# Designing a nanobody against a Streptomyces acetyltransferase

The target is a GNAT family acetyltransferase from Streptomyces sp. PsTaAH-137.

Target sequence: MNCGPNAIRTDTVGTTGLLAVERKESRDVIGYCGLIDTGRGATGEPEIAFELLKRSQRRGYATEASLAVLEWARSSGYERLWATVWDWNTASRRVLAKIGFTETDRKEVDPVRGTTLFVTLRL

Starting nanobody, numbered sequentially along the chain: QVQLQESGGGLVQAGGSLRLSCAASGTLVSLLPLGWYRQAPGKEREFVATITADGDTNYADSVKGRFTISRDNAKNTVYLQMNSLKPEDTAVYYCAVIFRGGFQAPYKIVYWGQGTQVTVSS

Structure prediction before any mutation:
Amino acid sequence: MNCGPNAIRTDTVGTTGLLAVERKESRDVIGYCGLIDTGRGATGEPEIAFELLKRSQRRGYATEASLAVLEWARSSGYERLWATVWDWNTASRRVLAKIGFTETDRKEVDPVRGTTLFVTLRL
Amino acid sequence: QVQLQESGGGLVQAGGSLRLSCAASGTLVSLLPLGWYRQAPGKEREFVATITADGDTNYADSVKGRFTISRDNAKNTVYLQMNSLKPEDTAVYYCAVIFRGGFQAPYKIVYWGQGTQVTVSS
């Protein structure tokens, strides 16, 4: 899986970067990935973002996409990334921990939709 | 960069229909979730509908069964078909580009259009 300059223009969709997720074998685009600045973190400490098309989803692609974004962010000189995750989504919280993210005290509570946890990773 | 251009607003009597269009331009826009939001005078902007690149839709309860969101990825255009309009639907309708944080995190709005006015008279 490739989430780097070969798959993408550096177009900024109001974000630090937006990349296509491309399978290396077939060279088809299967989603987007990138770094977004939602104004909720410090400047220069963006949040990782990605979403894969349903018909291209496979077990492990989310982990692979996140590792590709981390590699790109490190090579681009970023020092800290953020991610957000629902508190009830224990599977995703475990994946984030395995990749090296640490849960913080920061959260946002939505009385209808639940609690969003903020997690972070120093590069 | 992404640019969003809404059209199709206007004045319509209660019970009538309108179809809003939003032409999106920019690299990779066909991969991004798109949505419609609205803002009535003196109120906060509120969610109306979203559609993913795969065509999955979500609606606010107040419009379910009356509004339909759709997209044409070849034209990078998203539509909102509004049927059975009520005076309460009067608002400026905004097209939006939405990002989702990884790991199924909440959606975040990244770009807004300029808006198109919909006025529903009784």

All structures and binding effects here are computed predictions, not experimental measurements.

1. S30→R + L31→I + F99→A would impair recognition of the target. True? Not true; predicted recognition improves, and this mutant becomes the current lead. In CDR1, I31 keeps leucine's contacts with target V29 and Y32 and adds A20 and G31, while R30 only grazes target V29. In CDR3, A99 stays against target L18 and trades I36 for Y32. Isoleucine's branched shape may fit this patch better, but its contribution cannot be separated from the others.

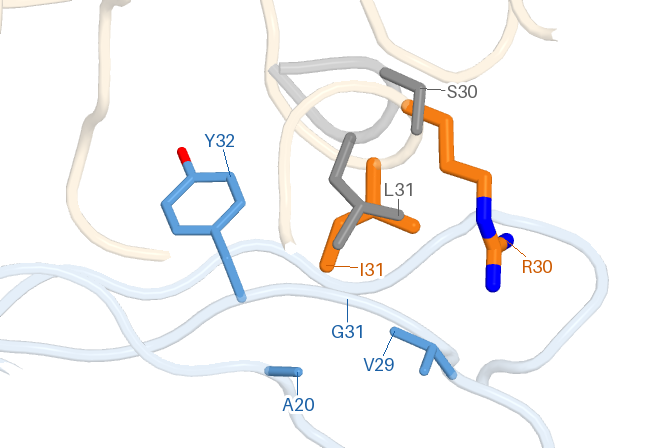
L31→I and S30→R beside target A20, V29, G31 and Y32, with old side chains gray, new ones orange and target residues blue. Throughout, dashed lines are the polar contacts of just the one model drawn; the text follows the consensus of the predictions, so the two can differ.

2. Imagine the current lead with only P33→Y + D54→W + G101→T changed. How would its affinity compare? Predicted affinity is far lower, and no reliable binding arrangement emerges. In the lead, P33 rests on target Y32, D54 in CDR2 hydrogen-bonds to the backbone of target K54, and G101 skims target I48, A49 and F50. All three replacements add bulk, and the combination may not fit.

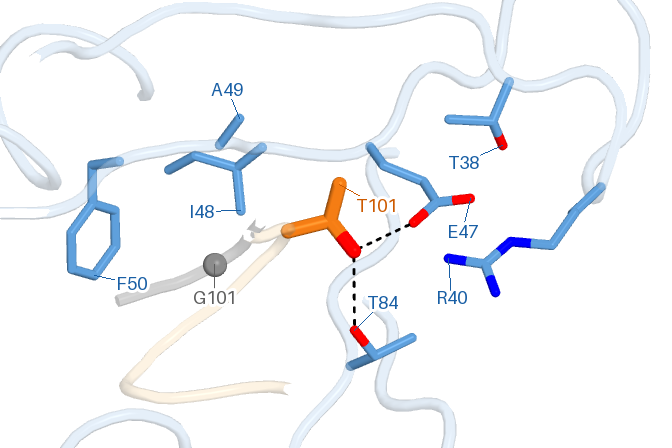
G101→T with target E47, I48, A49 and F50.

3. What's the likely effect of A99→F + G102→D + P106→R? A large predicted loss in binding. These CDR3 replacements look useful locally: R106 forms a salt bridge with target E108, though near the positive R113, D102 bonds backbone to backbone with target F50, and F99 keeps alanine's partners. But the nanobody shifts, and its I31, P33 and D54 lose contact with target A20, Y32 and L53, respectively. That displacement may outweigh the gains.

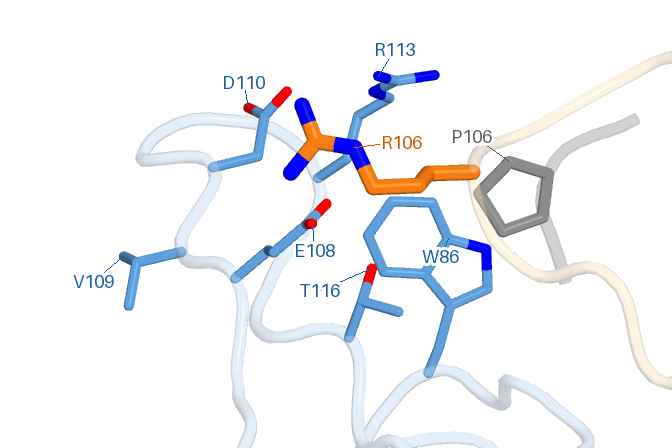
P106→R with target W86, E108, R113 and T116.

4. Would the I31→V + G102→E + P106→V mutant bind more weakly than the current lead, or more strongly? More weakly, by prediction. V31 exchanges target A20 for L53, and E102 settles against target F50, but V106 gives up proline's contact with target W86. The binder moves, losing hydrogen bonds from Q104 to target W86 and from Y107 to target E51. The new contacts apparently do not compensate.

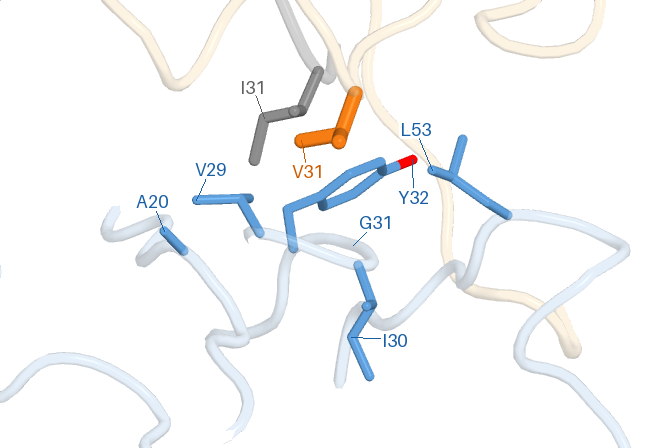
I31→V with target A20, V29, Y32 and L53.

5. What happens to affinity when D54→E + R100→P + P106→S is introduced? Computed affinity falls sharply, with no dependable model of the complex. In the lead, R100 forms a salt bridge with target E51 and a backbone hydrogen bond to Y32, while P106 lies against target W86. Proline at 100 removes the charge and constrains the backbone, and serine at 106 loosens it, so CDR3 may lose its binding shape.

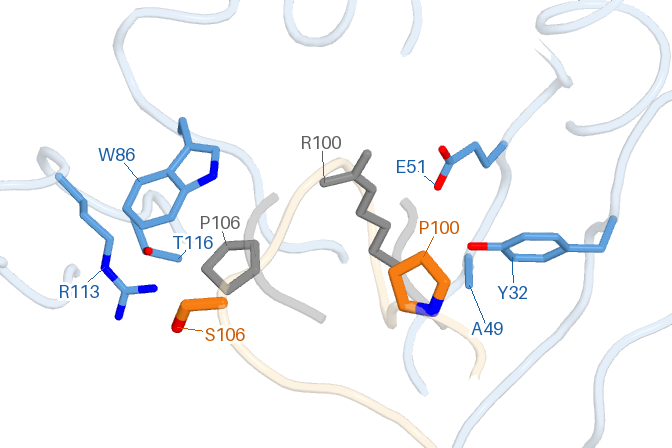
R100→P and P106→S with target Y32, E51 and W86.

6. Is this binder improved by G101→F + K108→E + V110→T? It appears not; predicted binding worsens greatly, and the nanobody cannot be placed with confidence. The lead's K108 pairs with target E47, so reversing its charge could turn attraction into repulsion. G101 and V110 only brush the target beforehand, and a rigid ring at 101 may be hard to accommodate.

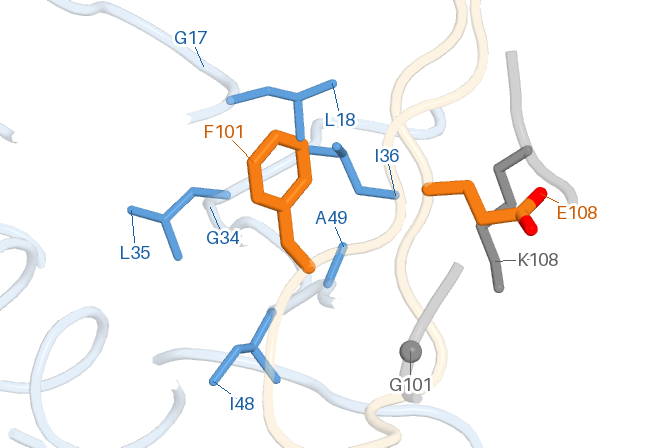
G101→F and K108→E, laid onto the current lead's pose, with target L18, I36, I48 and A49.

7. R100→V + Q104→S + V110→I would impair recognition of the target. True? True, predicted recognition is severely impaired. V100 keeps the backbone hydrogen bond to target Y32 but loses the salt bridge to E51, which binder Y107 also stops contacting. S104 loses the backbone bond to target W86. New packing between I110 and target T16 seems a poor exchange for these polar contacts.

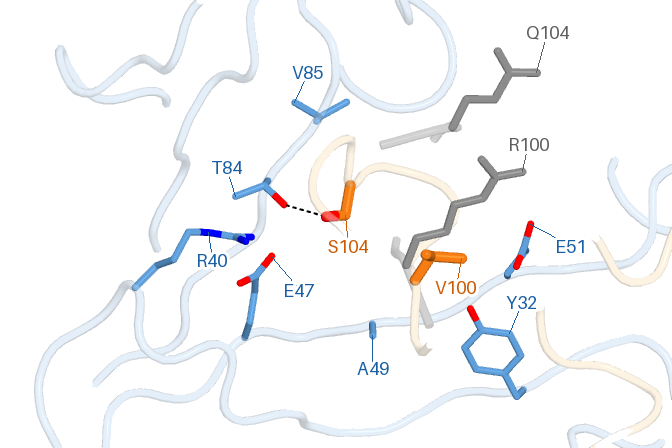
R100→V and Q104→S with target Y32, E51, T84 and V85.

8. Suppose a mutant differs from the current lead only by G102→M + F103→L + Q104→I. How would its affinity compare? It is predicted to be lower. The lead's F103 sits in a largely hydrophobic pocket formed by target F50, S92, V95 and L96. L103 leaves it for target Q57 and N89, while M102 takes over only F50 and V95. Although I104 gains target W88, the pocket is probably less well filled without an aromatic ring.

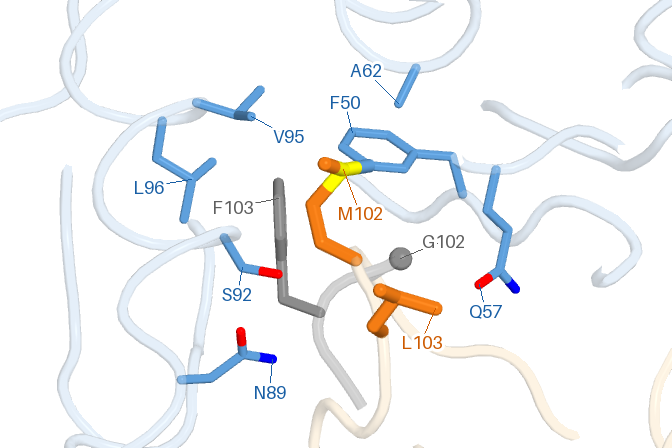
F103→L and G102→M with target F50, Q57, N89, V95 and L96.

9. What's the likely effect of D54→Y + G102→L + F103→P? A large loss in modelled binding, with no trustworthy pose. Proline lacks the ring that F103 puts against target F50 and L96, and tyrosine may crowd the spot where D54 meets target L53 and K54. Both anchors may be disturbed at once.

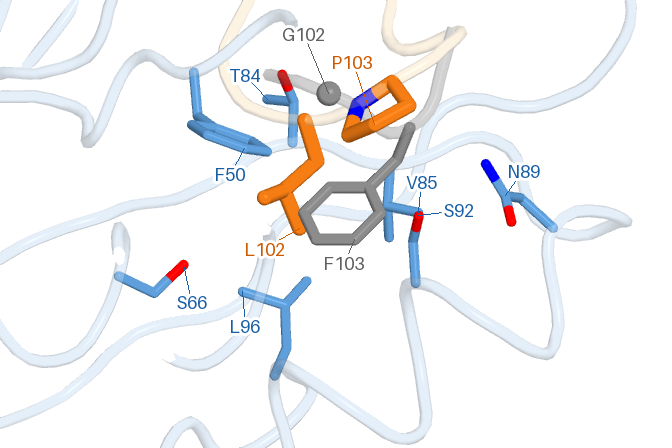
F103→P and G102→L with target F50, S66, S92 and L96.

10. Would the G101→L + F103→W + K108→N mutant bind more weakly than the current lead, or more strongly? More strongly, according to the prediction, and all three replacements carry forward. W103 keeps phenylalanine's pocket contacts and also reaches target I48, S66 and I99. Where glycine made little contact, L101 lies against target I36, E47 and A49 and hydrogen-bonds through its backbone to T84. N108 gives up the salt bridge to target E47 but hydrogen-bonds to R40, whose positive charge sat close to lysine's. Fuller packing and less repulsion may both help.

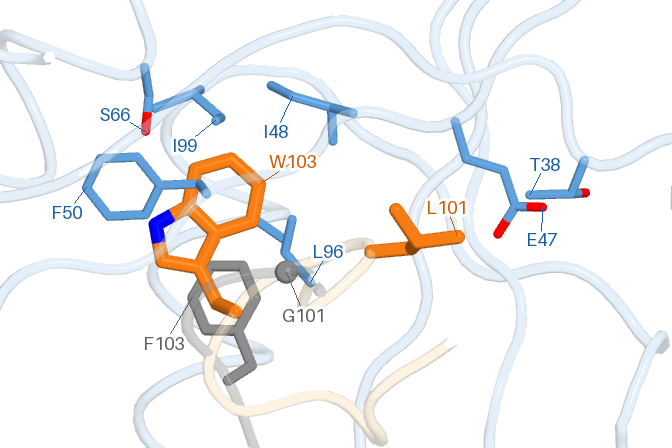
F103→W and G101→L with target E47, I48, F50, S66 and I99.

11. What happens to affinity when T27→W + R100→Q + P106→R is introduced? Predicted affinity rises, making this the current lead. In CDR1, W27 reaches target V29, where threonine had no lasting contact. Q100 loses the salt bridge but stays against target E51 and adds a hydrogen bond to the backbone of F50. R106 abandons proline's contacts with target W86 and T116 and sits near the positive R40, so it may be tolerated rather than helpful.

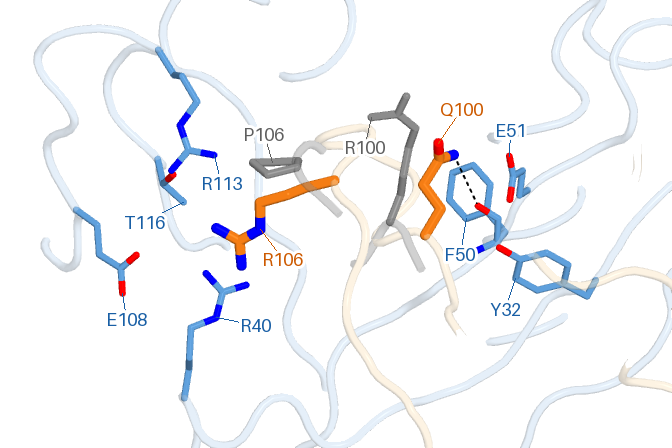
R100→Q and P106→R with target Y32, R40, F50 and E51.

12. Is this binder improved by L32→V + A99→I + W103→H? It appears not; computed binding is far worse, and no convincing complex emerges. The lead's W103 fills the pocket and hydrogen-bonds to target S66, and the smaller, more polar histidine probably fits less well. The other replacements may disturb the packing of binder L32 and A99 around target Y32.

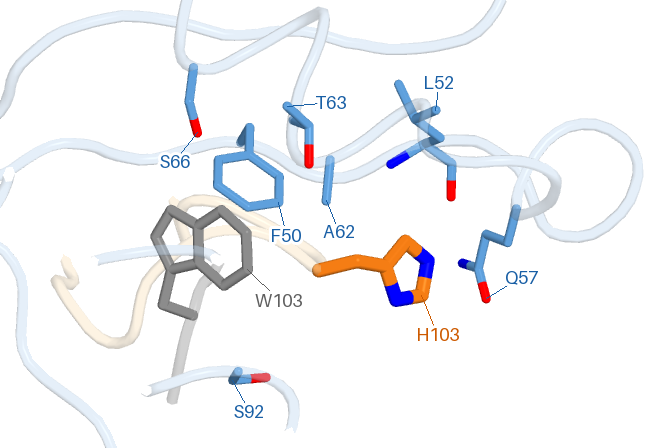
W103→H, laid onto the current lead's pose, with target F50, A62, S66 and S92.

13. L32→F + A99→L + Q104→Y would impair recognition of the target. True? True, predicted recognition is greatly impaired, leaving the pose uncertain. The lead's Q104 nestles among target T84, V85, W86 and T116, with hydrogen bonds that a tyrosine may not preserve. Enlarging both 32 and 99 could also crowd target Y32.

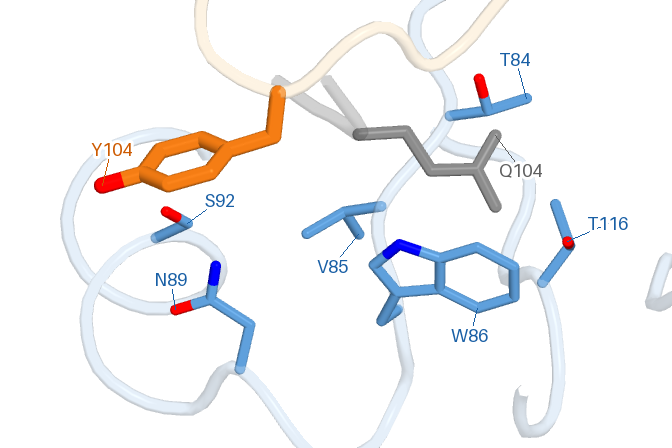
Q104→Y, laid onto the current lead's pose, with target T84, V85, W86 and T116.

14. Imagine the current lead altered only by Q100→R + W103→F + N108→K. How would its affinity compare? Modelled affinity is lower with these starting residues restored. F103 stays in the pocket but cannot hydrogen-bond to target S66. R100 lacks glutamine's extra bond to target F50, and K108 again puts a positive charge near target R40. Neither regains its earlier salt bridge, so any of the three could contribute.

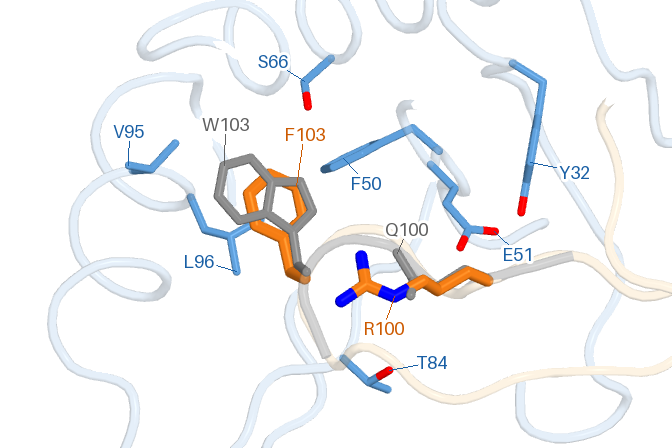
W103→F and Q100→R with target F50, E51, S66 and L96.

15. What's the likely effect of L32→A + W103→F + R106→P? A steep drop in predicted binding. A32 loses leucine's hold on target L18 and Y32, and F103 loses target A62, S66 and V95. The nanobody shifts, pulling its L28 off target L18 and A20, which binder W27 now touches. P106 recovers target W86 and T116, but this apparently cannot offset the losses.

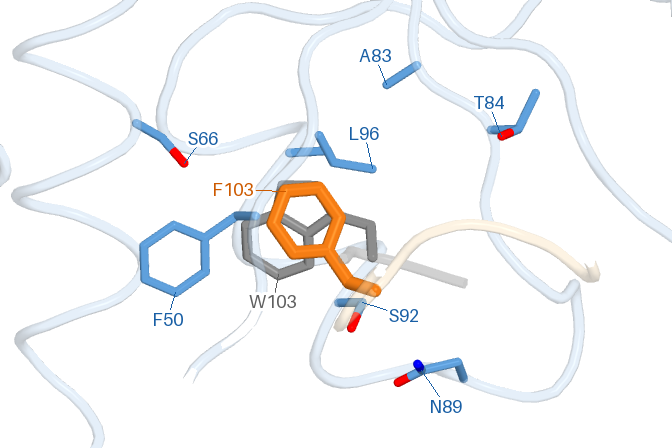
W103→F with target F50, S66, S92 and L96.

16. Would the I31→L + D54→T + D56→S mutant bind more weakly than the current lead, or more strongly? Much more weakly, by prediction. In the lead, D54 rests on target L53 and K54, and D56 forms a salt bridge with that lysine. Neither neutral replacement keeps a steady contact, suggesting that CDR2 needs its acidic groups. L31 also loses target A20 and Y32 while gaining L53, so CDR1 may share the cost.

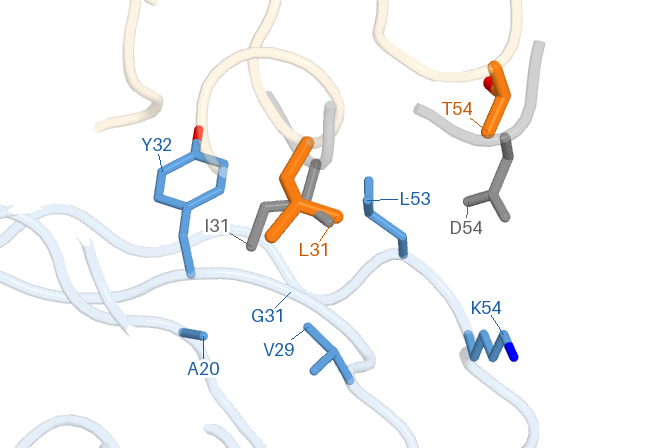
I31→L and D54→T with target A20, Y32, L53 and K54.

17. What happens to affinity when A53→F + A99→M + V110→M is introduced? Expected affinity falls steeply, and the binder has no reliable placement. In the lead, A99 sits against target Y32 and I36, A53 grazes target L53, and V110 grazes target T16 and I36. Light contact may not mean spare room, though the contacts cannot show which enlargement is responsible.

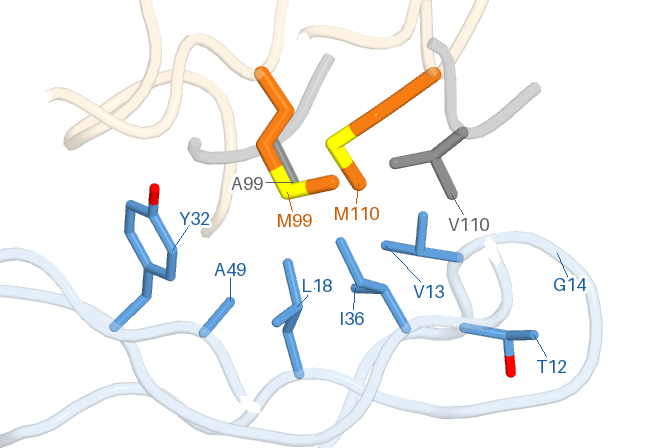
A99→M and V110→M with target L18, Y32 and I36.

The best design overall is mutant 11, predicted to bind far better than the start and with a confidently modelled interface. It carries T27→W + S30→R + L31→I + F99→A + R100→Q + G101→L + F103→W + P106→R + K108→N.

Final sequence: QVQLQESGGGLVQAGGSLRLSCAASGWLVRILPLGWYRQAPGKEREFVATITADGDTNYADSVKGRFTISRDNAKNTVYLQMNSLKPEDTAVYYCAVIAQLGWQARYNIVYWGQGTQVTVSS

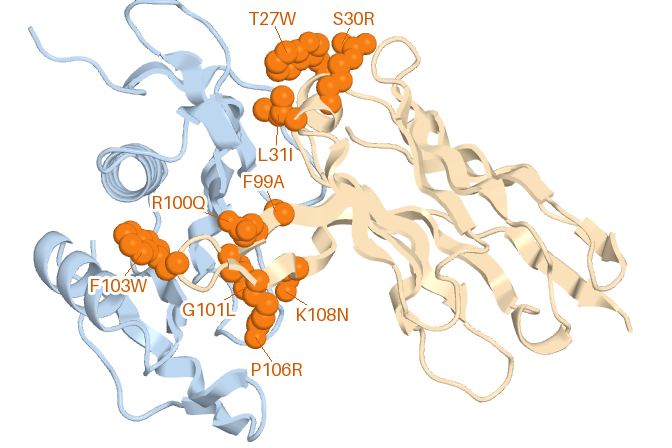
The final complex, with the target pale blue, the binder pale orange and side chains that differ from the start as orange spheres.

What does this target want from a binder? Because the replacements come in groups, preferences at single positions are inferences. In CDR3, the predictions favor a large aromatic at 103, preferably tryptophan, which fills the pocket at target F50, V95 and L96 and can hydrogen-bond to S66. Around it they favor alanine at 99, glutamines at 100 and 104 for hydrogen bonding, leucine at 101 against target I36, glycine at 102, and neutral asparagine at 108.

In CDR1, the predictions favor hydrophobic W27, L28, I31 and L32 across the patch formed by target L18, A20, V29 and Y32. In CDR2, they favor aspartates at 54 and 56 facing target K54.

They disfavor combinations that enlarge 99 or 102, shrink 103, or replace binder L32, D54 or Q104. They also discourage pursuing a salt bridge at the expense of overall fit: one mutant gains a bridge and fares far worse, while two give one up and improve.